Q: Which surface of the target does the binder cover? The target is an HsdR N-terminal domain-containing protein from a Calditrichota bacterium, related to type I restriction enzymes.

Target: MPELSIPIYDFKFDTTSGKPRIFDRLRRKYVALTPEEWVRQNFVQYLVQVLDYPRGLMQIEASITVYNFSRRCDAVLFDRSLQPRMIIECKAPDVTLNERTFEQIAVYNAALKARYLTVTNGRTHYCCRIDYDNQTYKFLPAIPQYNDLEI

Starting binder: MKKEERFEKHVSEILKLLFKFAEKLKEAEEEGDEEKMKKLFERYVKEIRSLAEELIKEKEEEE

The predicted pose of the binder on its target:
Amino acid sequence: MPELSIPIYDFKFDTTSGKPRIFDRLRRKYVALTPEEWVRQNFVQYLVQVLDYPRGLMQIEASITVYNFSRRCDAVLFDRSLQPRMIIECKAPDVTLNERTFEQIAVYNAALKARYLTVTNGRTHYCCRIDYDNQTYKFLPAIPQYNDLEI
Amino acid sequence: MKKEERFEKHVSEILKLLFKFAEKLKEAEEEGDEEKMKKLFERYVKEIRSLAEELIKEKEEEE
């Protein structure tokens, strides 16, 4: 597994089927272990365990529908009204994050208005806070602690 | 221009397009015209993807 810039967490693995699988703690099932899945699993645990994001408000591979168009987002943090607060896109560690990566996460936000957009490949992370009322944005120097997220 | 500053500038262009279409979608929603909202969203998806591809090309040509 490529080295990540975040802590590596303990997971259960299943290697008996010829293709390795990793146990997803949120979905409570084994899923195929790919480089992208490795990033997704460790990044979500980083948010939950280090930054105190509530597990019960996090969803991996969330289906989001906008005007009858559906997208599966890699991970989503919901607010307590079950509206998306942060949308997260994960890429494999050797994938360079670029404008297409950000476009993929931003496309649905014109309607969803999630306040935070996060992209990561497990080595580099970008987190952008968006103020829809003032039409402003700010790249954050680090992914915020849960208690520092703006409502 | 440094690579990090260019990326952030490119993301800002993408976000400006997002704000423009968010305003148009809000106007169509106030009119109650769901078919207009779908068509605006379809156009926005194409426009933002095209912009992202253009920005990637500009970065590659400057290298």
């Amino acid at each position: 597994m490529p080295e990540l810039s975040i802590p590596i967490y303990d997971f259960k693995f299943d290697t008996t089927s010829g293709k390795p699988r990793i146990f997803d703690r949120l979905r409570r099932k084994y899923v195929a272990l790919t480089p992208e899945e490795w990033v997704r699993q460790n990044f979500v645990q980083y948010l939950v365990q280090v930054l105190d994001y509530p597990r019960g408000l996090m969803q991996i591979e969330a289906s989001i529908t906008v005007y009858n168009f559906s997208r599966r987002c890699d991970a989503v943090l919901f607010d307590r009204s079950l509206q998306p607060r942060m949308i997260i896109e994960c890429k494999a560690p050797d994938v360079t994050l670029n404008e297409r990566t950000f476009e993929q996460i931003a496309v649905y936000n014109a309607a969803l208005k999630a306040r935070y957009l996060t992209v990561t490949n497990g080595r580099t992370h970008y987190c952008c806070r968006i103020d829809y009322d003032n039409q402003t944005y700010k790249f954050l120097p680090a992914i915020p602690q849960y208690n520092d997220l703006e409502i | 221009m440094k690579k990090e500053e260019r990326f952030e500038k490119h993301v800002s262009e993408i976000l400006k397009l997002l704000f423009k279409f968010a305003e148009k979608l809000k106007e169509a929603e106030e009119e109650g015209d769901e078919e207009k909202m779908k068509k605006l969203f379809e156009r926005y998806v194409k426009e933002i993807r095209s912009l992202a591809e253009e920005l990637i090309k500009e970065k590659e040509e400057e290298e």

A: The binder's two helices cover a target helix running from about Glu99 to Ala110, along with neighbouring strands and loops bearing Tyr126, Tyr137 and Tyr67. The binder has 63 residues, so higher numbers always belong to the target. Nothing here is measured: structures and outcomes alike are computed predictions. Each variant is compared with the reference, the best design so far.

Q: In the first helix, Phe7 lies against target Asn98, Glu99 and Tyr126, and Leu15 against Tyr137. Would Phe7 to Tyr with Leu15 to Ala leave binding unaffected?

A: No, predicted binding drops sharply, and the reference stays. No reliable bound arrangement emerges. Alanine may leave a hydrophobic gap, though the added hydroxyl could also contribute.

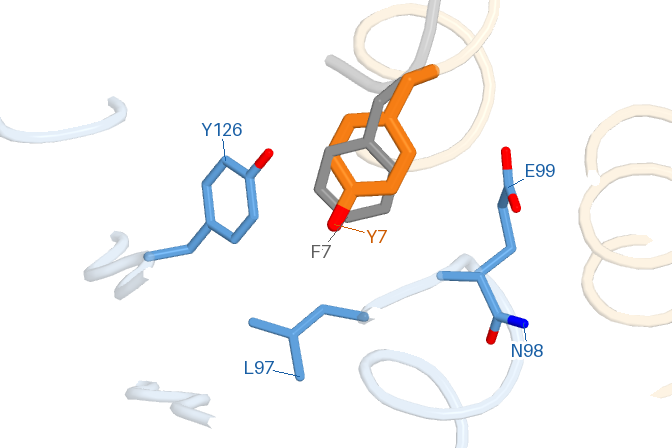
Phe7 to Tyr, overlaid on the earlier pose near Asn98, Glu99 and Tyr126, with the old side chain gray, the new orange and target residues blue. These views use one predicted model apiece and draw its polar contacts as dashes; the discussion ignores those that don't recur across predictions.

Q: Val11 touches target Phe102 and Phe139, while Val45, in the second helix, grazes Val107. Characterise the outcome of Val11 to Ile with Val45 to Lys.

A: Predicted binding improves, making this the reference. Ile11 additionally reaches Glu99, and Lys45 rests on Val107. Fuller packing at either site may outweigh the lost Ser12 hydrogen bond to Tyr137 and Arg49 salt bridge to Glu103.

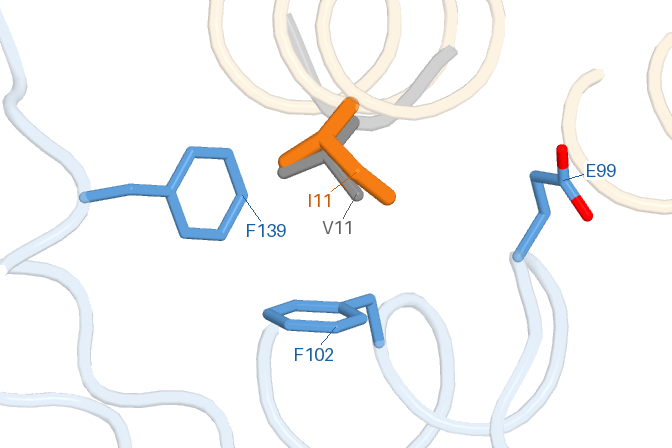
Val11 to Ile beside target Glu99, Phe102 and Phe139.

Q: Leu15 meets target Tyr137, and Ile48 meets Glu103. Does Leu15 to Tyr with Ile48 to Tyr render the binder less effective?

A: Yes, far less effective in the prediction, so both are discarded. The binder finds no convincing placement, perhaps because one or both rings crowd the interface.

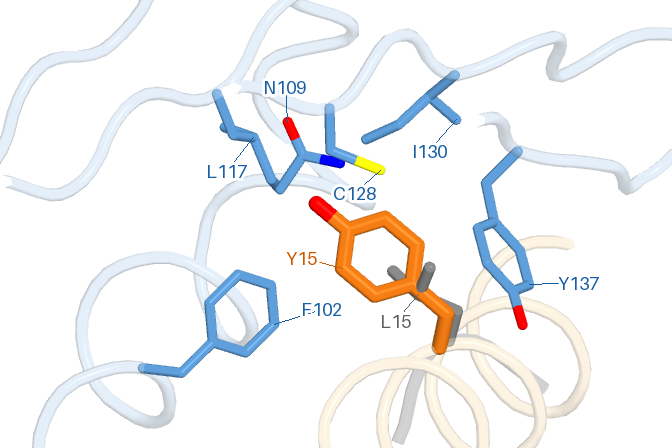
Leu15 to Tyr among target Phe102, Leu117, Cys128, Ile130 and Tyr137.

Q: Ser12 touches target Tyr137, and Phe19 lies across Ile130, Tyr132, Gln135 and Thr136. Do Ser12 to Gly and Phe19 to Leu make a better or worse binder?

A: A better one, as modelled, and the new reference. Gly12 hardly reaches Tyr137. Leu19 keeps those neighbours and adds a backbone hydrogen bond to Gln135, while Leu15 gains Cys128. Smaller side chains may let the helix settle closer, though neither replacement is isolated.

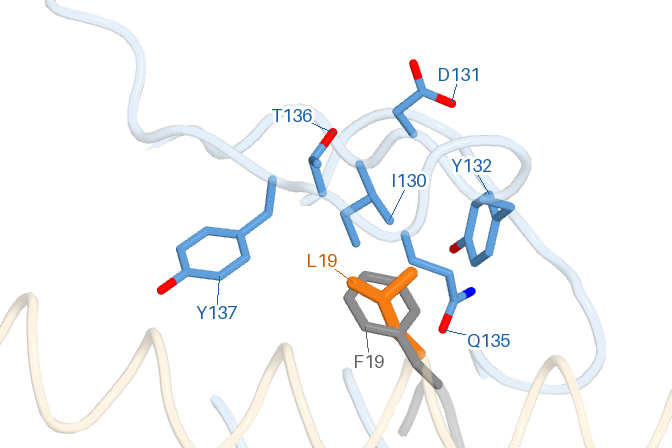
Phe19 to Leu against target Ile130, Tyr132, Gln135 and Thr136.

Q: Lys20 skims target Gln135, and Ala22 touches Ala110 and Tyr132. Consider Lys20 to Ile with Ala22 to Tyr. Is binding raised, lowered or preserved?

A: It is predicted to be preserved, and the reference stands. Ile20 remains peripheral, while Tyr22 trades Ala110 for Lys113, which also pairs with binder Glu29. This edge seems to accommodate bulk without rewarding it.

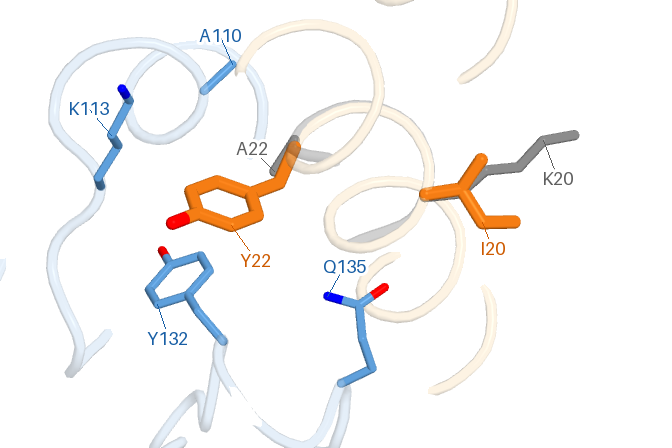
Ala22 to Tyr and Lys20 to Ile near target Ala110, Lys113, Tyr132 and Gln135.

Q: Phe41 covers target Val66, Tyr67, Phe69 and Val107, and Arg49 again forms a salt bridge with Glu103. Is Phe41 to Met with Arg49 to Ala an improvement?

A: No, it is computed to be on par, and is not kept. Met41 retains only Phe69, Ala49 scarcely reaches the target, and binder Glu53 loses its salt bridge to Arg100. These contacts appear dispensable.

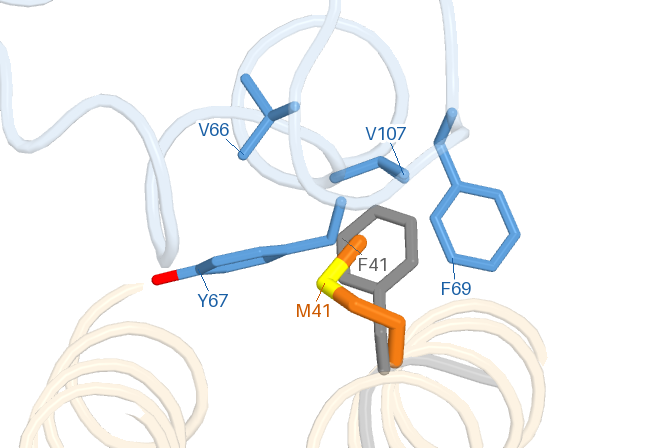
Phe41 to Met beside target Val66, Tyr67, Phe69 and Val107.

Q: Ile14 rests against target Glu99, and Lys16 against Tyr137. Is it true that Ile14 to Lys with Lys16 to Leu would leave binding unaffected?

A: No, predicted binding falls steeply, with no dependable pose, and both are dropped. Despite the acids nearby, Lys14 might bury its charge beside Phe102, although Leu16 cannot be cleared.

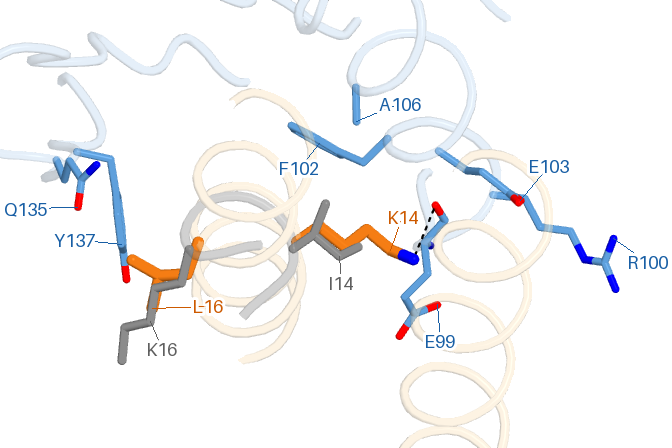
Ile14 to Lys and Lys16 to Leu near target Glu99, Phe102, Glu103 and Tyr137.

Q: Ile11 contacts target Glu99, Phe102 and Phe139, and Lys59 forms a salt bridge with Glu99. What is the outcome of Ile11 to Phe with Lys59 to His?

A: Impaired binding is predicted, so the reference holds. Phe11 adds Asn98, but binder Phe7 loses Glu99 and Phe102, and His59 makes no lasting contact. Crowding between the rings, the missing salt bridge or both could be responsible.

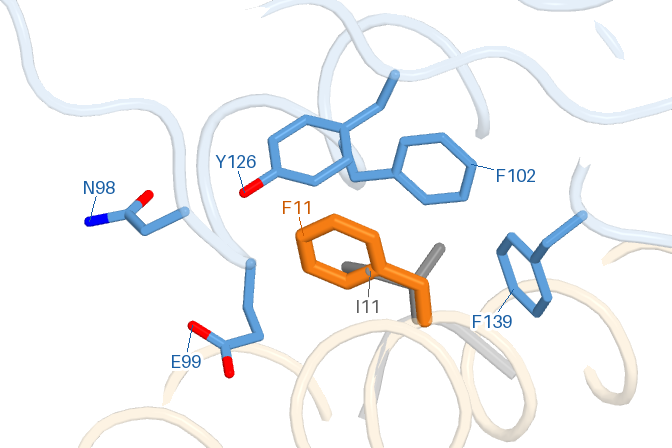
Ile11 to Phe among target Asn98, Glu99, Phe102 and Phe139.

Q: Phe7 touches target Asn98, Glu99, Phe102 and Tyr126, and Leu18 touches Ala106, Ala110 and Tyr132. Does Phe7 to Asp with Leu18 to Met make the binder less effective?

A: No, it is modelled as about equally effective, and the reference stays. Asp7 keeps only Asn98 and sits near the like-charged Glu99, which loses its hydrogen bond with binder His10. Met18 gives up Tyr132 but reaches Asn109, Leu117 and Ile130, possibly offsetting those losses.

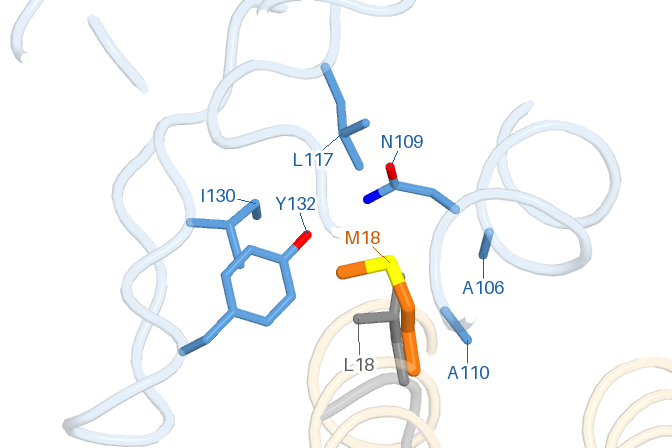
Leu18 to Met near target Ala106, Asn109, Ala110, Leu117 and Ile130.

Q: Lys20 only brushes target Gln135, while Arg49 pairs with Glu103. Is the binder better or worse with Lys20 to Leu and Arg49 to Leu?

A: Neither; predicted binding stays comparable, and neither is retained. Leu20 remains marginal, and Leu49 lies against Arg100 and Glu103. As with alanine there, the salt bridge seems optional.

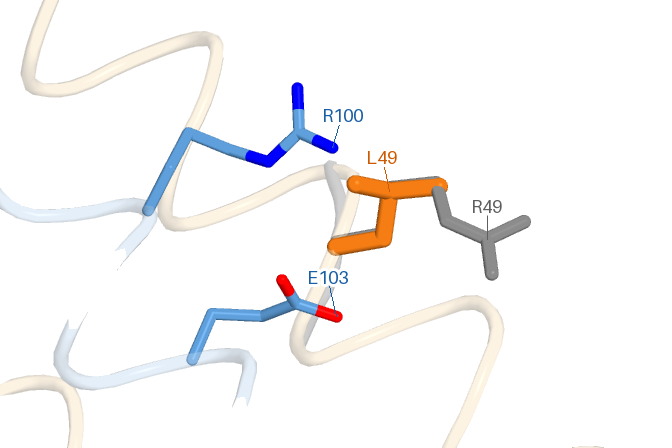
Arg49 to Leu beside target Arg100 and Glu103.

Q: His10 hydrogen bonds to target Glu99, and Gly12 sits just off Tyr137. Does His10 to Met with Gly12 to Glu raise, lower or preserve binding?

A: It lowers predicted binding, leaving the reference in place. Met10 cannot supply that hydrogen bond, while Glu12 presses against Tyr137. The lost bond may matter, or position 12 may prefer a small residue.

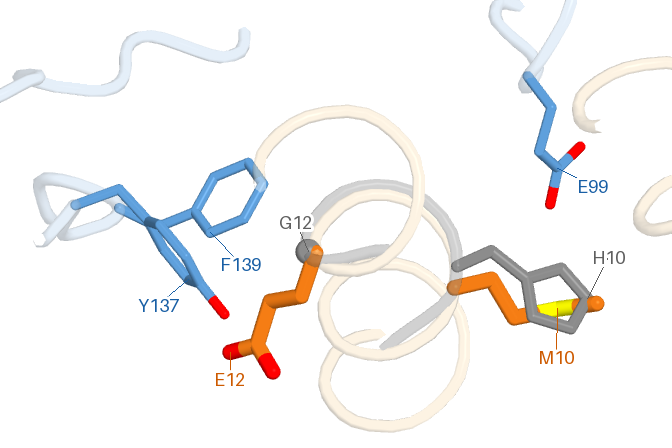
His10 to Met and Gly12 to Glu near target Glu99, Tyr137 and Phe139.

Q: Leu15 contacts target Cys128 and Tyr137, while Leu19 spans Ile130, Tyr132, Gln135 and Thr136. Does Leu15 to Gln with Leu19 to Gln improve on the reference?

A: No, it is a large predicted step backward and is set aside. No trustworthy complex forms, probably because polar amides are costly to bury against this largely hydrophobic patch.

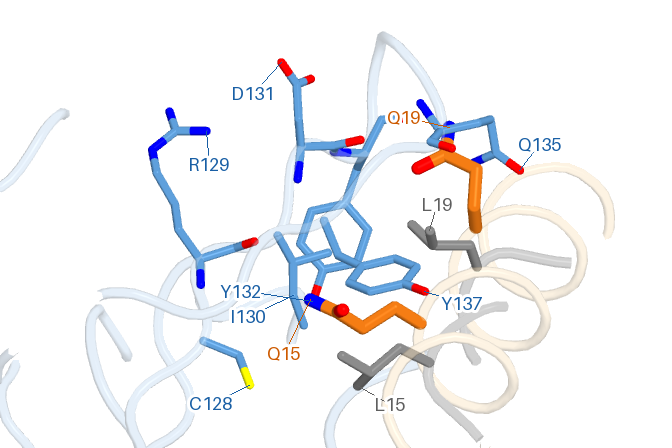
Leu15 to Gln and Leu19 to Gln, overlaid on the earlier pose near target Cys128, Ile130, Tyr132 and Tyr137.

Q: Lys16 leans on target Tyr137, and Ile48 on Glu103. Would Lys16 to Asn with Ile48 to Thr leave binding unaffected?

A: No, predicted binding rises, and this becomes the reference. Asn16 largely withdraws from Tyr137, and Thr48 keeps Glu103. Binder Ile14 gains Phe102 and Phe41 gains Ala110, though Tyr44 loses its hydrogen bond to the Ala106 backbone. Smaller, polar threonine may suit its acidic neighbour, but the credit cannot be divided.

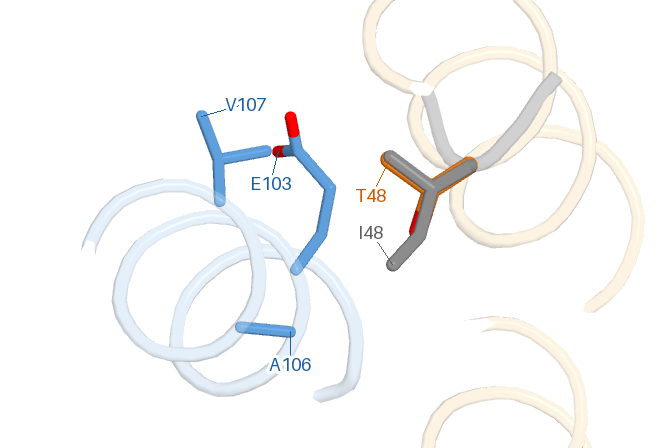
Ile48 to Thr near target Glu103, Ala106 and Val107.

Q: Phe7 still meets target Asn98, Glu99, Phe102 and Tyr126, and Glu8 meets Phe139. Characterise the outcome of Phe7 to Asp with Glu8 to Lys.

A: Binding is predicted to be impaired, so neither is kept. Lys8 adds Tyr126, but Asp7 again faces Glu99 with a like charge, and the His10 hydrogen bond disappears. Since Asp7 was tolerated alongside Met18, either that methionine compensated or Lys8 carries a cost.

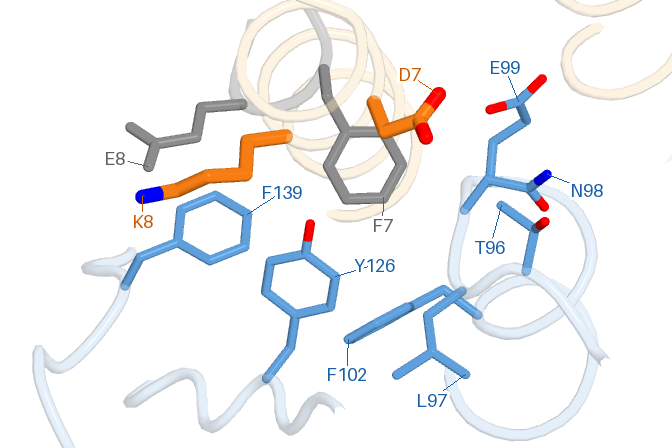
Phe7 to Asp and Glu8 to Lys near target Asn98, Glu99, Tyr126 and Phe139.

Q: Glu30 has no persistent target contact, and Ala52 touches Glu99 and Glu103. Does Glu30 to Lys with Ala52 to Val render the binder less effective?

A: No, it is expected to be about as effective, and the reference remains. Lys30 stays clear of the target, and Val52 adds Arg100. Small gains and losses elsewhere may cancel.

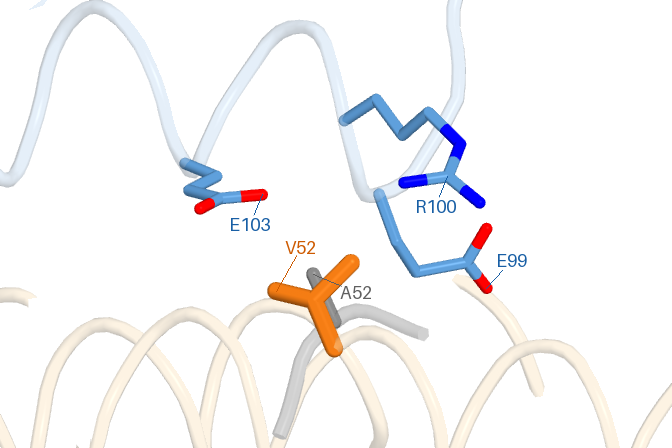
Ala52 to Val beside target Glu99, Arg100 and Glu103.

Q: Glu23 grazes target Gln135, and Ala52 sits by Glu99 and Glu103. Do Glu23 to Lys and Ala52 to Val give a better or worse binder?

A: Neither, by prediction, so the reference is unchanged. Lys23 settles against Gln135, and Val52 again reaches Arg100. Both pairings suggest that valine fits here but adds little.

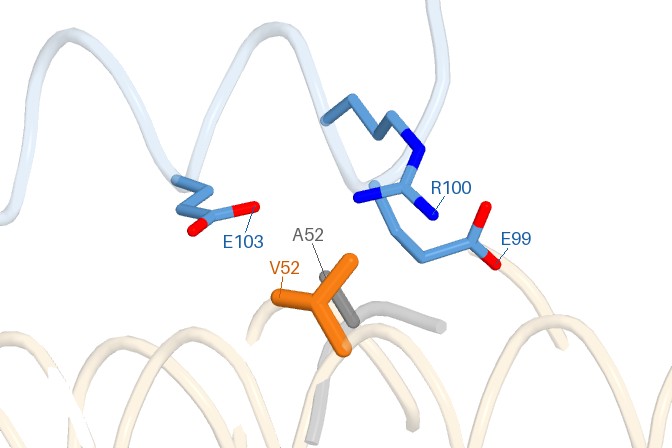
Ala52 to Val in this variant, with target Glu99, Arg100 and Glu103.

Q: Consider Phe7 to Asn with Glu8 to Lys, where the ring lies by target Asn98, Glu99, Phe102 and Tyr126, and the glutamate by Phe139. Is binding raised, lowered or preserved?

A: Lowered, as computed, and both are dropped. Asn7 touches Asn98 and hydrogen bonds to the Leu97 backbone, Lys8 adds Tyr126, and His10 again loses its bond. Asparagine is neutral, so repulsion at position 7 cannot explain both setbacks; the missing ring or Lys8 could.

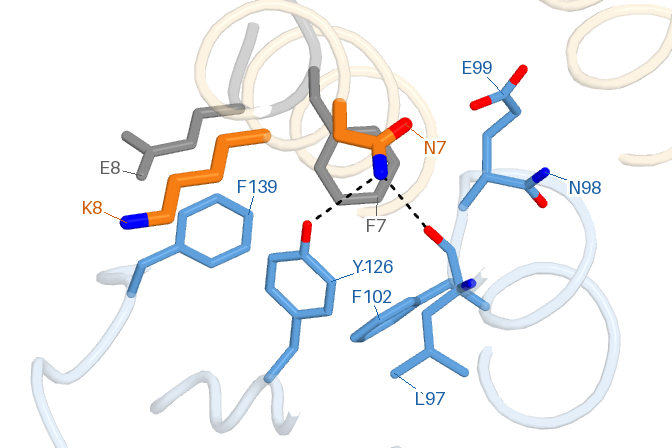
Phe7 to Asn and Glu8 to Lys near target Leu97, Asn98, Tyr126 and Phe139.

Q: Leu15 touches target Cys128 and Tyr137, and Ile56 touches Glu99 and Arg100. Is the variant with Leu15 to Met and Ile56 to Leu an improvement?

A: No, it is a predicted step backward, and the reference stays. Met15 adds Leu117 and Leu56 adds Asn98, while binder Phe41 loses Ala110. The contacts do not clearly explain the decline.

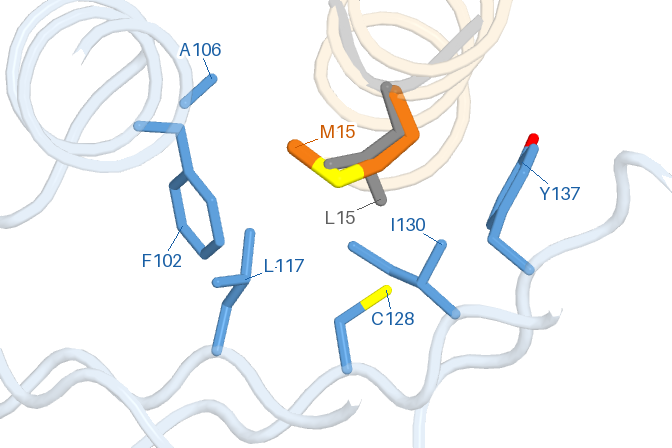
Leu15 to Met near target Leu117, Cys128 and Tyr137.

Q: Which design is best overall?

A: The one carrying Val11 to Ile, Ser12 to Gly, Lys16 to Asn, Phe19 to Leu, Val45 to Lys and Ile48 to Thr. It is predicted to bind far better than the start, with a confidently modelled interface.

Final binder: MKKEERFEKHIGEILNLLLKFAEKLKEAEEEGDEEKMKKLFERYKKETRSLAEELIKEKEEEE

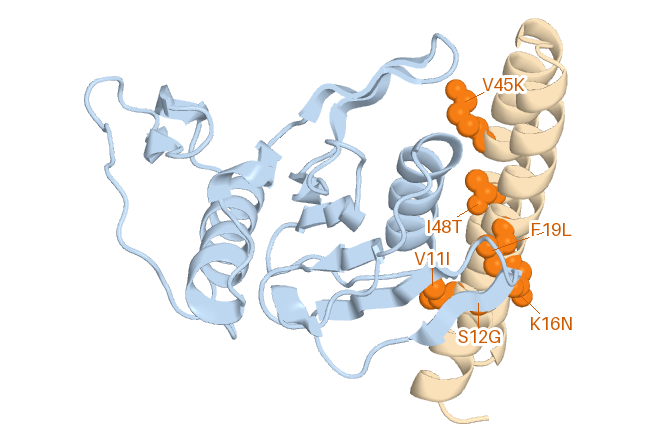
The final complex, with the target pale blue, the binder pale orange and side chains that differ from the start as orange spheres.

Q: What does this target want from a binder?

A: The predictions favor a hydrophobic stripe on the first helix: Ile11 and Ile14 at target Phe102, Leu15 at Cys128 and Tyr137, and Leu19 at Ile130 and Tyr132. Phe7 by Tyr126 looks useful, though not indispensable. Around target Glu99, they favor polar partners, His10 and Lys59. Small residues suit positions 12 and 48, with Lys45 along Val107. Positions 20, 22, 23, 30, 41, 49 and 52 appear tolerant.

Because replacements came in pairs, individual roles remain inferences. The patterns to avoid are charged or polar side chains at 14, 15 and 19, aromatic bulk at 11, 15 and 48, and lysine at 8 with a small polar residue at 7. Every variant that replaces Leu15 is predicted to bind less well.